The target is an NlpC/P60 domain-containing protein from Longimonas.

Target sequence: MLALVAGGCGSSAPTTQTPAPESSAPSSDLLERWKTEAARWEGVPHQWGGTTRRGIDCSAFVQTLYRDVVDVRLPRTTRAQVRTGARVHSRDLRPGDLVFFRLDKSRHVGVYLENGRFVHASSSQGVAVSNLHTSYWTERYWTARRIPSAQPSGVESASSSNTPRSASPRSGW

Starting binder sequence: DLKDYLKYKITINFTDEPEKISVYIKDLGNGYYRILLQSVDVGPMKEVITSKKSVFDDLQKSNIAKSIAKKVSKVLKKVN

Computed backbone of the complex, before any changes:
Amino acid sequence: MLALVAGGCGSSAPTTQTPAPESSAPSSDLLERWKTEAARWEGVPHQWGGTTRRGIDCSAFVQTLYRDVVDVRLPRTTRAQVRTGARVHSRDLRPGDLVFFRLDKSRHVGVYLENGRFVHASSSQGVAVSNLHTSYWTERYWTARRIPSAQPSGVESASSSNTPRSASPRSGW
Amino acid sequence: DLKDYLKYKITINFTDEPEKISVYIKDLGNGYYRILLQSVDVGPMKEVITSKKSVFDDLQKSNIAKSIAKKVSKVLKKVN
């Protein structure tokens, strides 16, 4: 399940080359963007309340990935994130879907990639890829959410920093 | 069981909603305290053994963000 780094994809680390013009659209291209950005965070330690590469918590990591990959602003907390978007059955998971877990007295969230794999800020491993089908994660699985504004909605060329996508019924954000 | 702990709450003001963190403090004697931190959203329970003088540094070494460590330190420094 270490496909972002250890797989036959070669080096998935961010390149030092000038970025090519964005030509996104296909779902496989979007999956690679999730995997590439997740790989840049791999190994970052978990930190209570953290929001940076020195340490980050699970919901802040998800928030950061969404901003950086699809320019979508998610809420800061797992409690708010689980109410965002549309519920998705585990059999219908797609890259980018949020996957949620109950861990004893806390909640946990990650971003689904493919083949049961999801990336998250693990309290024991830091940012890592895990698999939903292991007994540990299967037993703690709660629900999943699809964020509609994480999909290209036509000619959305808003690659601006943290402009909200109006995922809620309000003007402005 | 937390019967022997002083119980406090701190609030972290996230951009969309506040998060409350429970802070439990037990005096261990000789200037040392056991602190237990509990939150639903920021991570599993943390235990830190510390003193009023070193609490900010010890919390950060336990992978707790500066904003939270600052607030918990303020709580401990006000304990009798």

All structures and outcomes here come from computational prediction, and none has been tested by experiment.

## Trial 1

Problem: With binder mutations Glu17Asp and Gly43Glu, is less affinity predicted than for the starting design?

Solution: Yes, far less. Glu17, on the binder's second strand, hydrogen-bonds to target Thr77 and forms salt bridges with target Arg79 and Arg83. Binder loop residue Gly43 grazes target His46, Trp48 and Ser106. The variant has no reliable bound structure, so contacts cannot explain the loss.

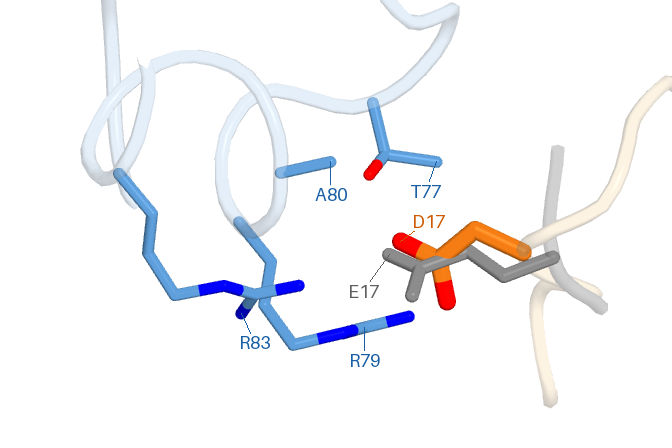
Glu17Asp, overlaid on the earlier pose near target Thr77, Arg79 and Arg83, with the old side chain gray, the new orange and target residues blue. Here and below, any dashes link polar atoms that lie close in one sampled model; a bond that most other predictions lack is treated as absent in the text.

## Trial 2

Problem: Are Val42Arg and Gly43Glu together predicted to favor binding?

Solution: No, they are strongly unfavorable. In the binder's loop, Arg42 keeps valine's contact with target Trp48 and pairs with target Asp57, but brings positive charge near target Arg76. Glu43 reaches target Leu103, while binder Phe14 loses target Thr77. Repulsion and crowding may outweigh the new contacts.

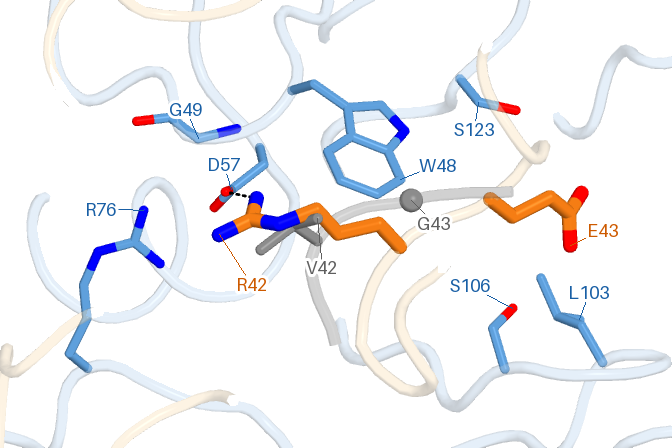
Val42Arg and Gly43Glu near target Trp48, Asp57, Arg76 and Leu103.

## Trial 3

Problem: What affinity change is expected from Val40His?

Solution: An increase. Binder loop residue Val40 rests against target Arg107, and their backbones share a hydrogen bond. Histidine keeps both contacts and adds a hydrogen bond to the backbone of target Lys105. Its polar ring can bond where valine's hydrocarbon cannot, which probably explains the gain. Val40His is carried forward.

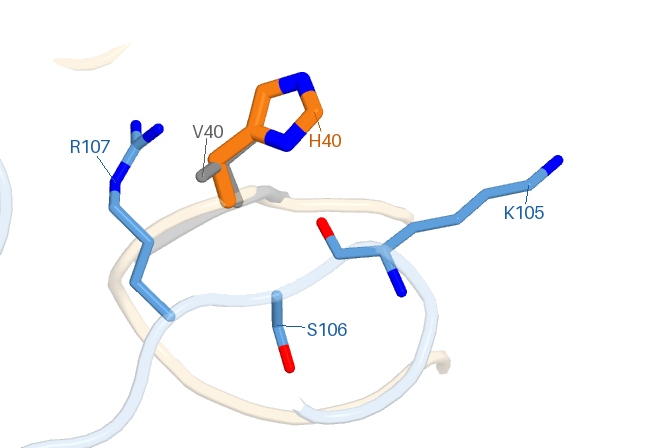
Val40His beside target Lys105, Ser106 and Arg107.

## Trial 4

Problem: If we make Val42Arg alone, do we lose predicted affinity against the best design so far?

Solution: Yes, it falls sharply. Binder Arg42 touches target Trp48 and Gly49, and again pairs with target Asp57 close to target Arg76. Binder His40, Ile64 and Ala65 lose packing against target Arg107, Trp48 and Gln47, respectively. A long cation seems to disturb more than its salt bridge repays.

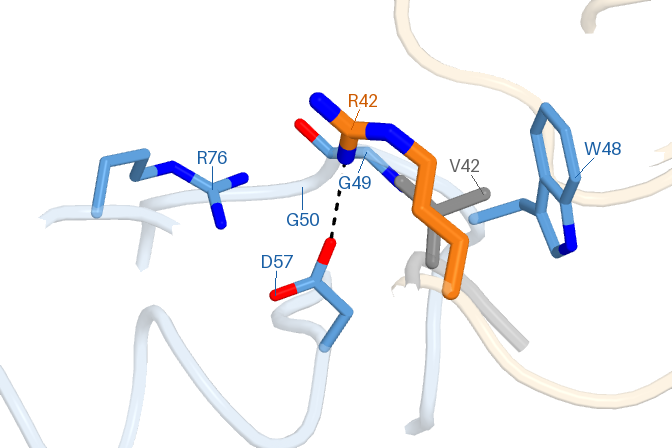
Val42Arg among target Trp48, Gly49, Asp57 and Arg76.

## Trial 5

Problem: Does predicted binding with Glu19Lys and Val42Ile match, exceed or fall short of the best design so far?

Solution: It falls far short, with no dependable pose. Glu19, on the binder's second strand, forms a salt bridge with target Arg79, which lysine would repel. Isoleucine also enlarges the valine lying against target Trp48. Either change could be responsible.

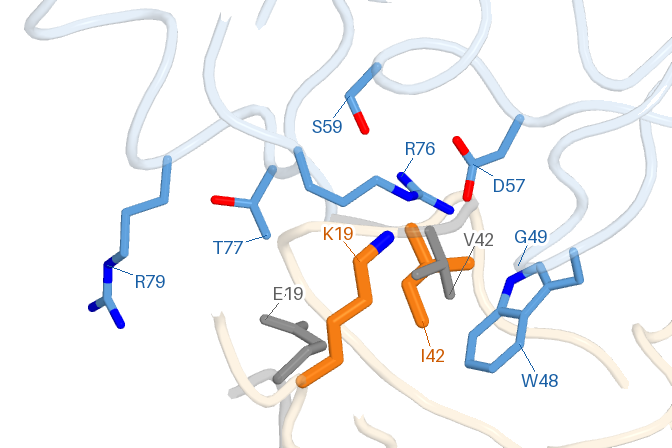
Val42Ile and Glu19Lys near target Trp48 and Arg79.

## Trial 6

Problem: With His40Lys and Pro44His, is modelled binding tighter, looser or the same?

Solution: Much looser, and the binder cannot be placed with confidence. Lysine replaces the ring that bonds to target Lys105, adding positive charge to a basic patch. Binder loop residue Pro44 touches target Ser123 and hydrogen-bonds through its backbone to target Trp48, an arrangement that may need proline's rigidity.

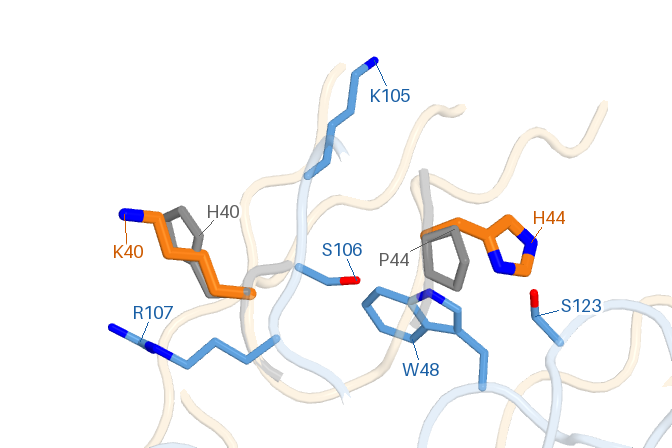
His40Lys and Pro44His near target Trp48, Lys105, Arg107 and Ser123.

## Trial 7

Problem: Is the variant with Gln38Glu and Pro44Tyr expected to retain less affinity than the best design so far?

Solution: Yes, much less, and no trustworthy complex emerges. Gln38, on the binder's third strand, lies against target Lys105, where an acid might seem welcome. Tyrosine, however, replaces the compact proline beside target Trp48 and Ser123, and may distort that loop. The two effects cannot be separated.

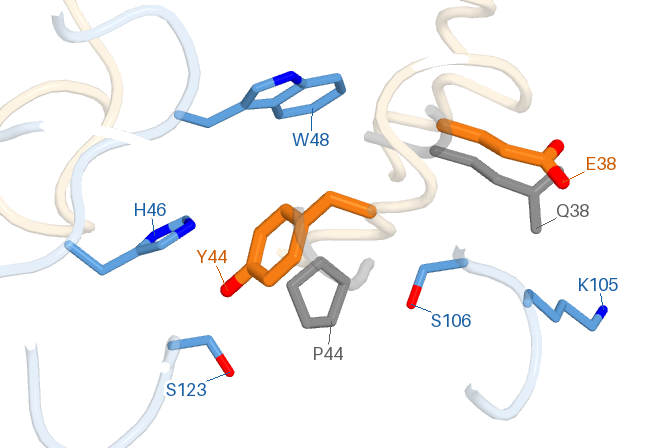
Pro44Tyr and Gln38Glu near target Trp48, Lys105 and Ser123.

## Trial 8

Problem: Could you say whether Glu19Ser with Ile68Gln is favorable for predicted binding?

Solution: It is highly unfavorable. Binder Ser19 cannot form the salt bridge to target Arg79. On the binder's second helix, Ile68 packs against target Trp48, whereas polar glutamine only brushes it. Binder Val42 gains contact with target Gly49, apparently too little to offset these losses.

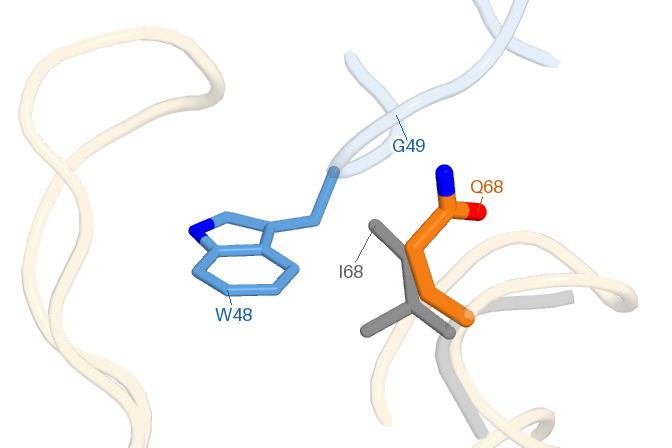
Ile68Gln beside target Trp48 and Gly49.

## Trial 9

Problem: What is the expected affinity change for Phe14Tyr with Glu19Lys?

Solution: A large decrease, with no credible pose. Phe14, on the binder's first strand, rests on target Arg76 and Thr77, and tyrosine adds a hydroxyl that needs room. Lysine again reverses the charge facing target Arg79, making it a plausible but unproven cause.

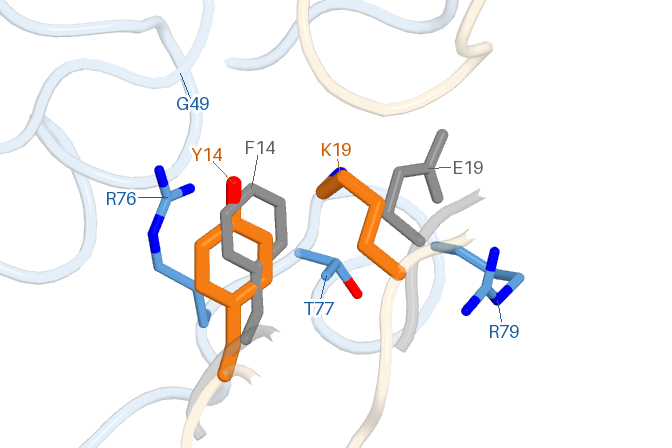
Phe14Tyr and Glu19Lys near target Arg76, Thr77 and Arg79.

## Trial 10

Problem: If we make Ser39Asp and Asp41Phe, does the prediction show lost affinity?

Solution: Yes, a steep loss, and the placement becomes uncertain. In the binder's loop, Ser39 touches target Trp48, while Asp41 forms salt bridges with target Arg79 and Arg107. The pair removes an acid from between two arginines and puts one beside an aromatic ring, both probably poor matches.

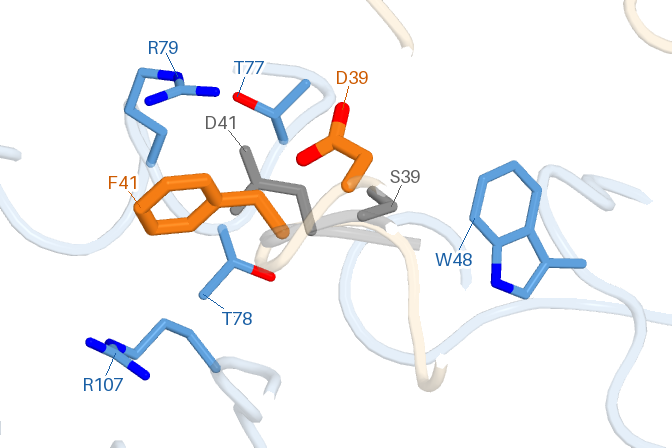
Asp41Phe and Ser39Asp near target Trp48, Arg79 and Arg107.

## Trial 11

Problem: Determine whether Asp41Leu with Pro44Asp is predicted to retain, exceed or fall short of the binding of the best design so far.

Solution: It falls short by a wide margin, without a reliable pose. Leucine cannot reproduce binder Asp41's salt bridges to target Arg79 and Arg107. Aspartate at binder position 44 trades a rigid ring for a charge beside target Trp48. Either could account for the drop.

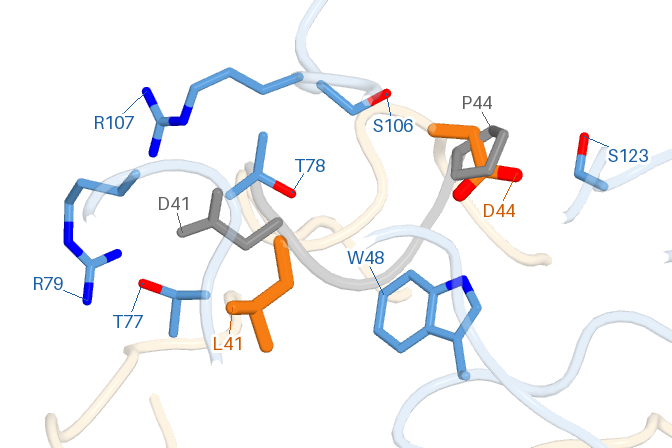
Asp41Leu and Pro44Asp, overlaid on the earlier pose near target Trp48, Arg79, Arg107 and Ser123.

## Trial 12

Problem: Give a verdict on Glu17Asp with Pro18Thr: is predicted binding tighter, looser or the same?

Solution: Tighter. Binder Asp17 keeps the hydrogen bond to target Thr77 and the salt bridge to target Arg79, and now also packs against that threonine. Binder Thr18 preserves proline's backbone bond to target Arg79. Binder Asp41 gains hydrogen bonds to the side chain and backbone of target Thr78, suggesting a closer fit.

Both mutations are carried forward and share the credit. Glu17Asp also appeared in trial 1, so its partner mutation or the surrounding sequence seems to matter.

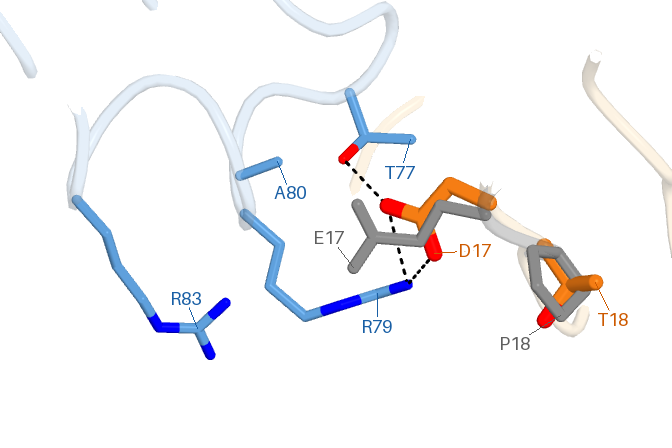
Glu17Asp and Pro18Thr near target Thr77, Arg79 and Arg83.

## Trial 13

Problem: With Glu19Asp and Ile64Tyr, is predicted affinity lower than in the best design so far?

Solution: Yes, far lower, and the bound arrangement is unresolved. Aspartate keeps binder position 19 acidic but shortens its reach toward target Arg79. Binder loop residue Ile64 packs against target Trp48, where tyrosine may be too bulky.

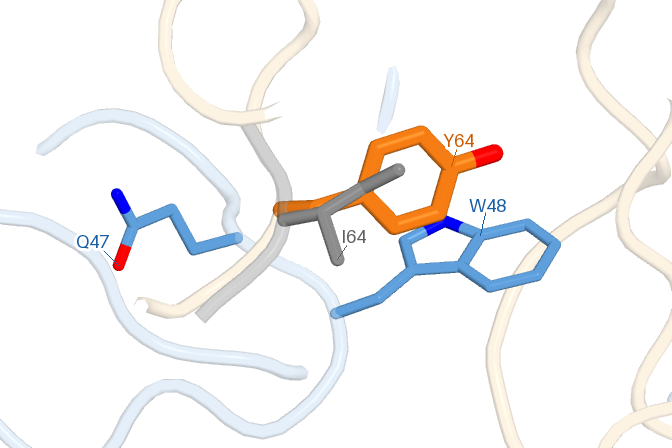
Ile64Tyr beside target Gln47 and Trp48.

## Trial 14

Problem: Would Asp16Asn with Gln38Asp be a favorable change for modelled binding?

Solution: No, a very unfavorable one. Binder loop residue Asp16 only skims target Arg76, and asparagine makes no lasting contact. Binder Asp38 gives up glutamine's packing on target Lys105, and binder Asp41 loses its hold on target Thr77 and Thr78. An opposite charge alone does not appear to replace a good fit.

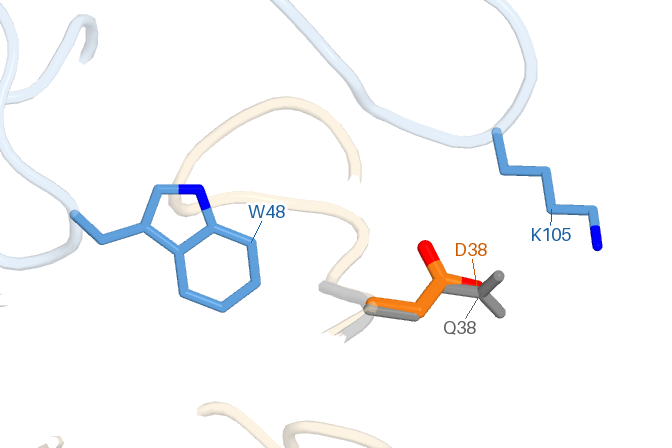
Gln38Asp near target Trp48 and Lys105.

## Trial 15

Problem: What affinity change should we expect from Ala65Leu?

Solution: None to speak of. Like alanine, leucine in this binder loop touches target Gln47 and Gly49 and keeps a backbone-to-backbone hydrogen bond with target Trp48. The extra bulk finds no new partner, so the backbone probably does the main work. Alanine stays.

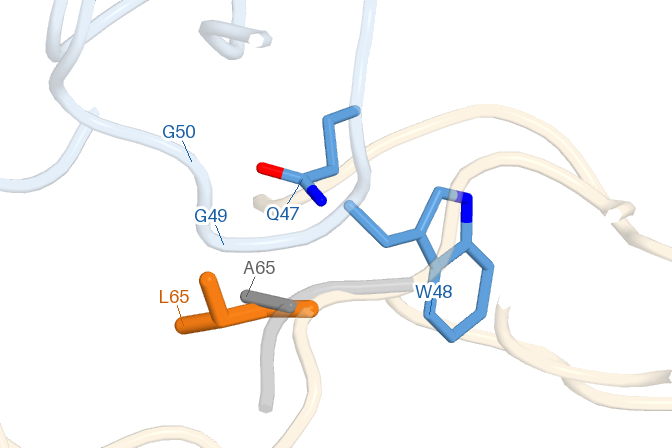
Ala65Leu beside target Gln47, Trp48 and Gly49.

## Trial 16

Problem: If we make Thr11Ile and Phe14Leu, do we lose predicted affinity?

Solution: No, we gain it. Position 11, on the binder's first strand, has no persistent target contact before or after. Binder Leu14 rests on target Arg76 and Thr77, as phenylalanine did. The contacts do not explain the gain, though leucine may fit better or isoleucine may steady the strand. Both are carried forward.

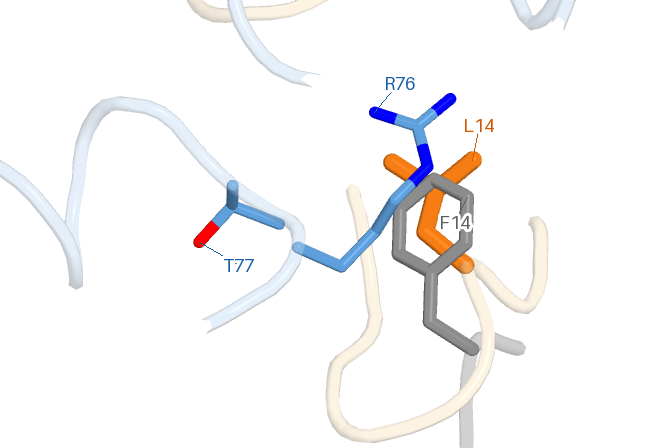
Phe14Leu against target Arg76 and Thr77.

## Trial 17

Problem: With Thr15Phe and Ile68Lys, does expected binding match, exceed or fall short of the best design so far?

Solution: It falls far short. Binder loop position 15 stays peripheral, grazing target Arg73 instead of Arg76. Binder Lys68 bonds to the backbone of target Gly49, but abandons target Trp48 and approaches the like charge of target Arg76. Binder Leu14, Asp16 and Asp17 each lose a contact along target residues 76 to 79. As in trial 8, giving up hydrophobic packing may be costly.

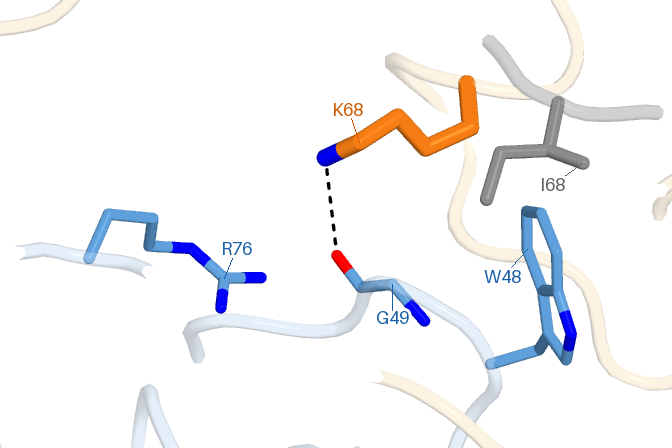
Ile68Lys near target Trp48, Gly49 and Arg76.

## Trial 18

Problem: Is binding with Glu19Tyr and Leu37Phe predicted to be tighter, looser or the same?

Solution: Much looser. Binder Glu19 now only brushes target Arg107, while tyrosine settles on target Arg76 and Thr77. Position 37, on the binder's third strand, keeps its packing on target Trp48. Binder Asp16 gains a salt bridge to target Arg73, and binder Asp41 gains packing on target Arg79. However, binder Leu14 loses target Thr77, and binder Asp16 and Asp17 lose hydrogen bonds to target Arg76 and Thr77. The larger rings may displace a better arrangement.

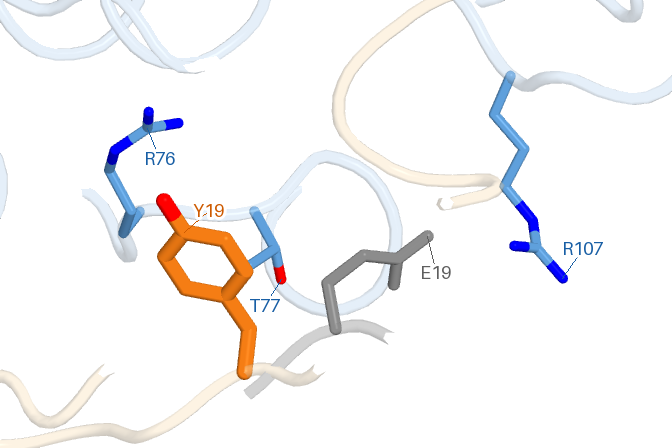
Glu19Tyr near target Arg76, Thr77 and Arg107.

## The final design

The best design overall comes from trial 16 and carries Thr11Ile, Phe14Leu, Glu17Asp, Pro18Thr and Val40His. It is predicted to bind far better than the starting design, with a confidently modelled interface.

Final binder sequence: DLKDYLKYKIIINLTDDTEKISVYIKDLGNGYYRILLQSHDVGPMKEVITSKKSVFDDLQKSNIAKSIAKKVSKVLKKVN

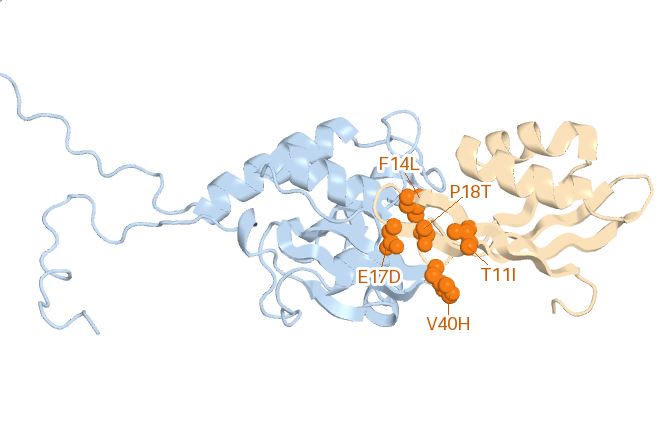
The final complex, with the target pale blue, the binder pale orange and side chains that differ from the start as orange spheres.

## What this target wants

The predictions favor a snug, largely hydrophobic enclosure for target Trp48. Binder Ile21, Leu37, Ser39, Val42, Lys46, Ile64 and Ile68 pack around it, while the backbones of binder Asn63, Ala65 and Pro44 hydrogen-bond to it.

Along target residues 76 to 79, they favor binder Leu14 for packing, Thr18 for a backbone bond, and aspartates at 16, 17 and 41 for hydrogen bonds and salt bridges. At target Lys105 and Arg107, they favor binder Gln38 for packing, Asp41 for charge pairing and the polar ring of His40, the only gain traced to a single mutation.

The predictions argue against arginine at binder position 42. Less certainly, because these mutations came in pairs, they discourage replacing binder Glu19, Gln38, Asp41, Gly43 or Pro44, putting aromatic rings at 37 or 64, and making 68 polar. Above all, they favor new contacts that leave the existing ones intact.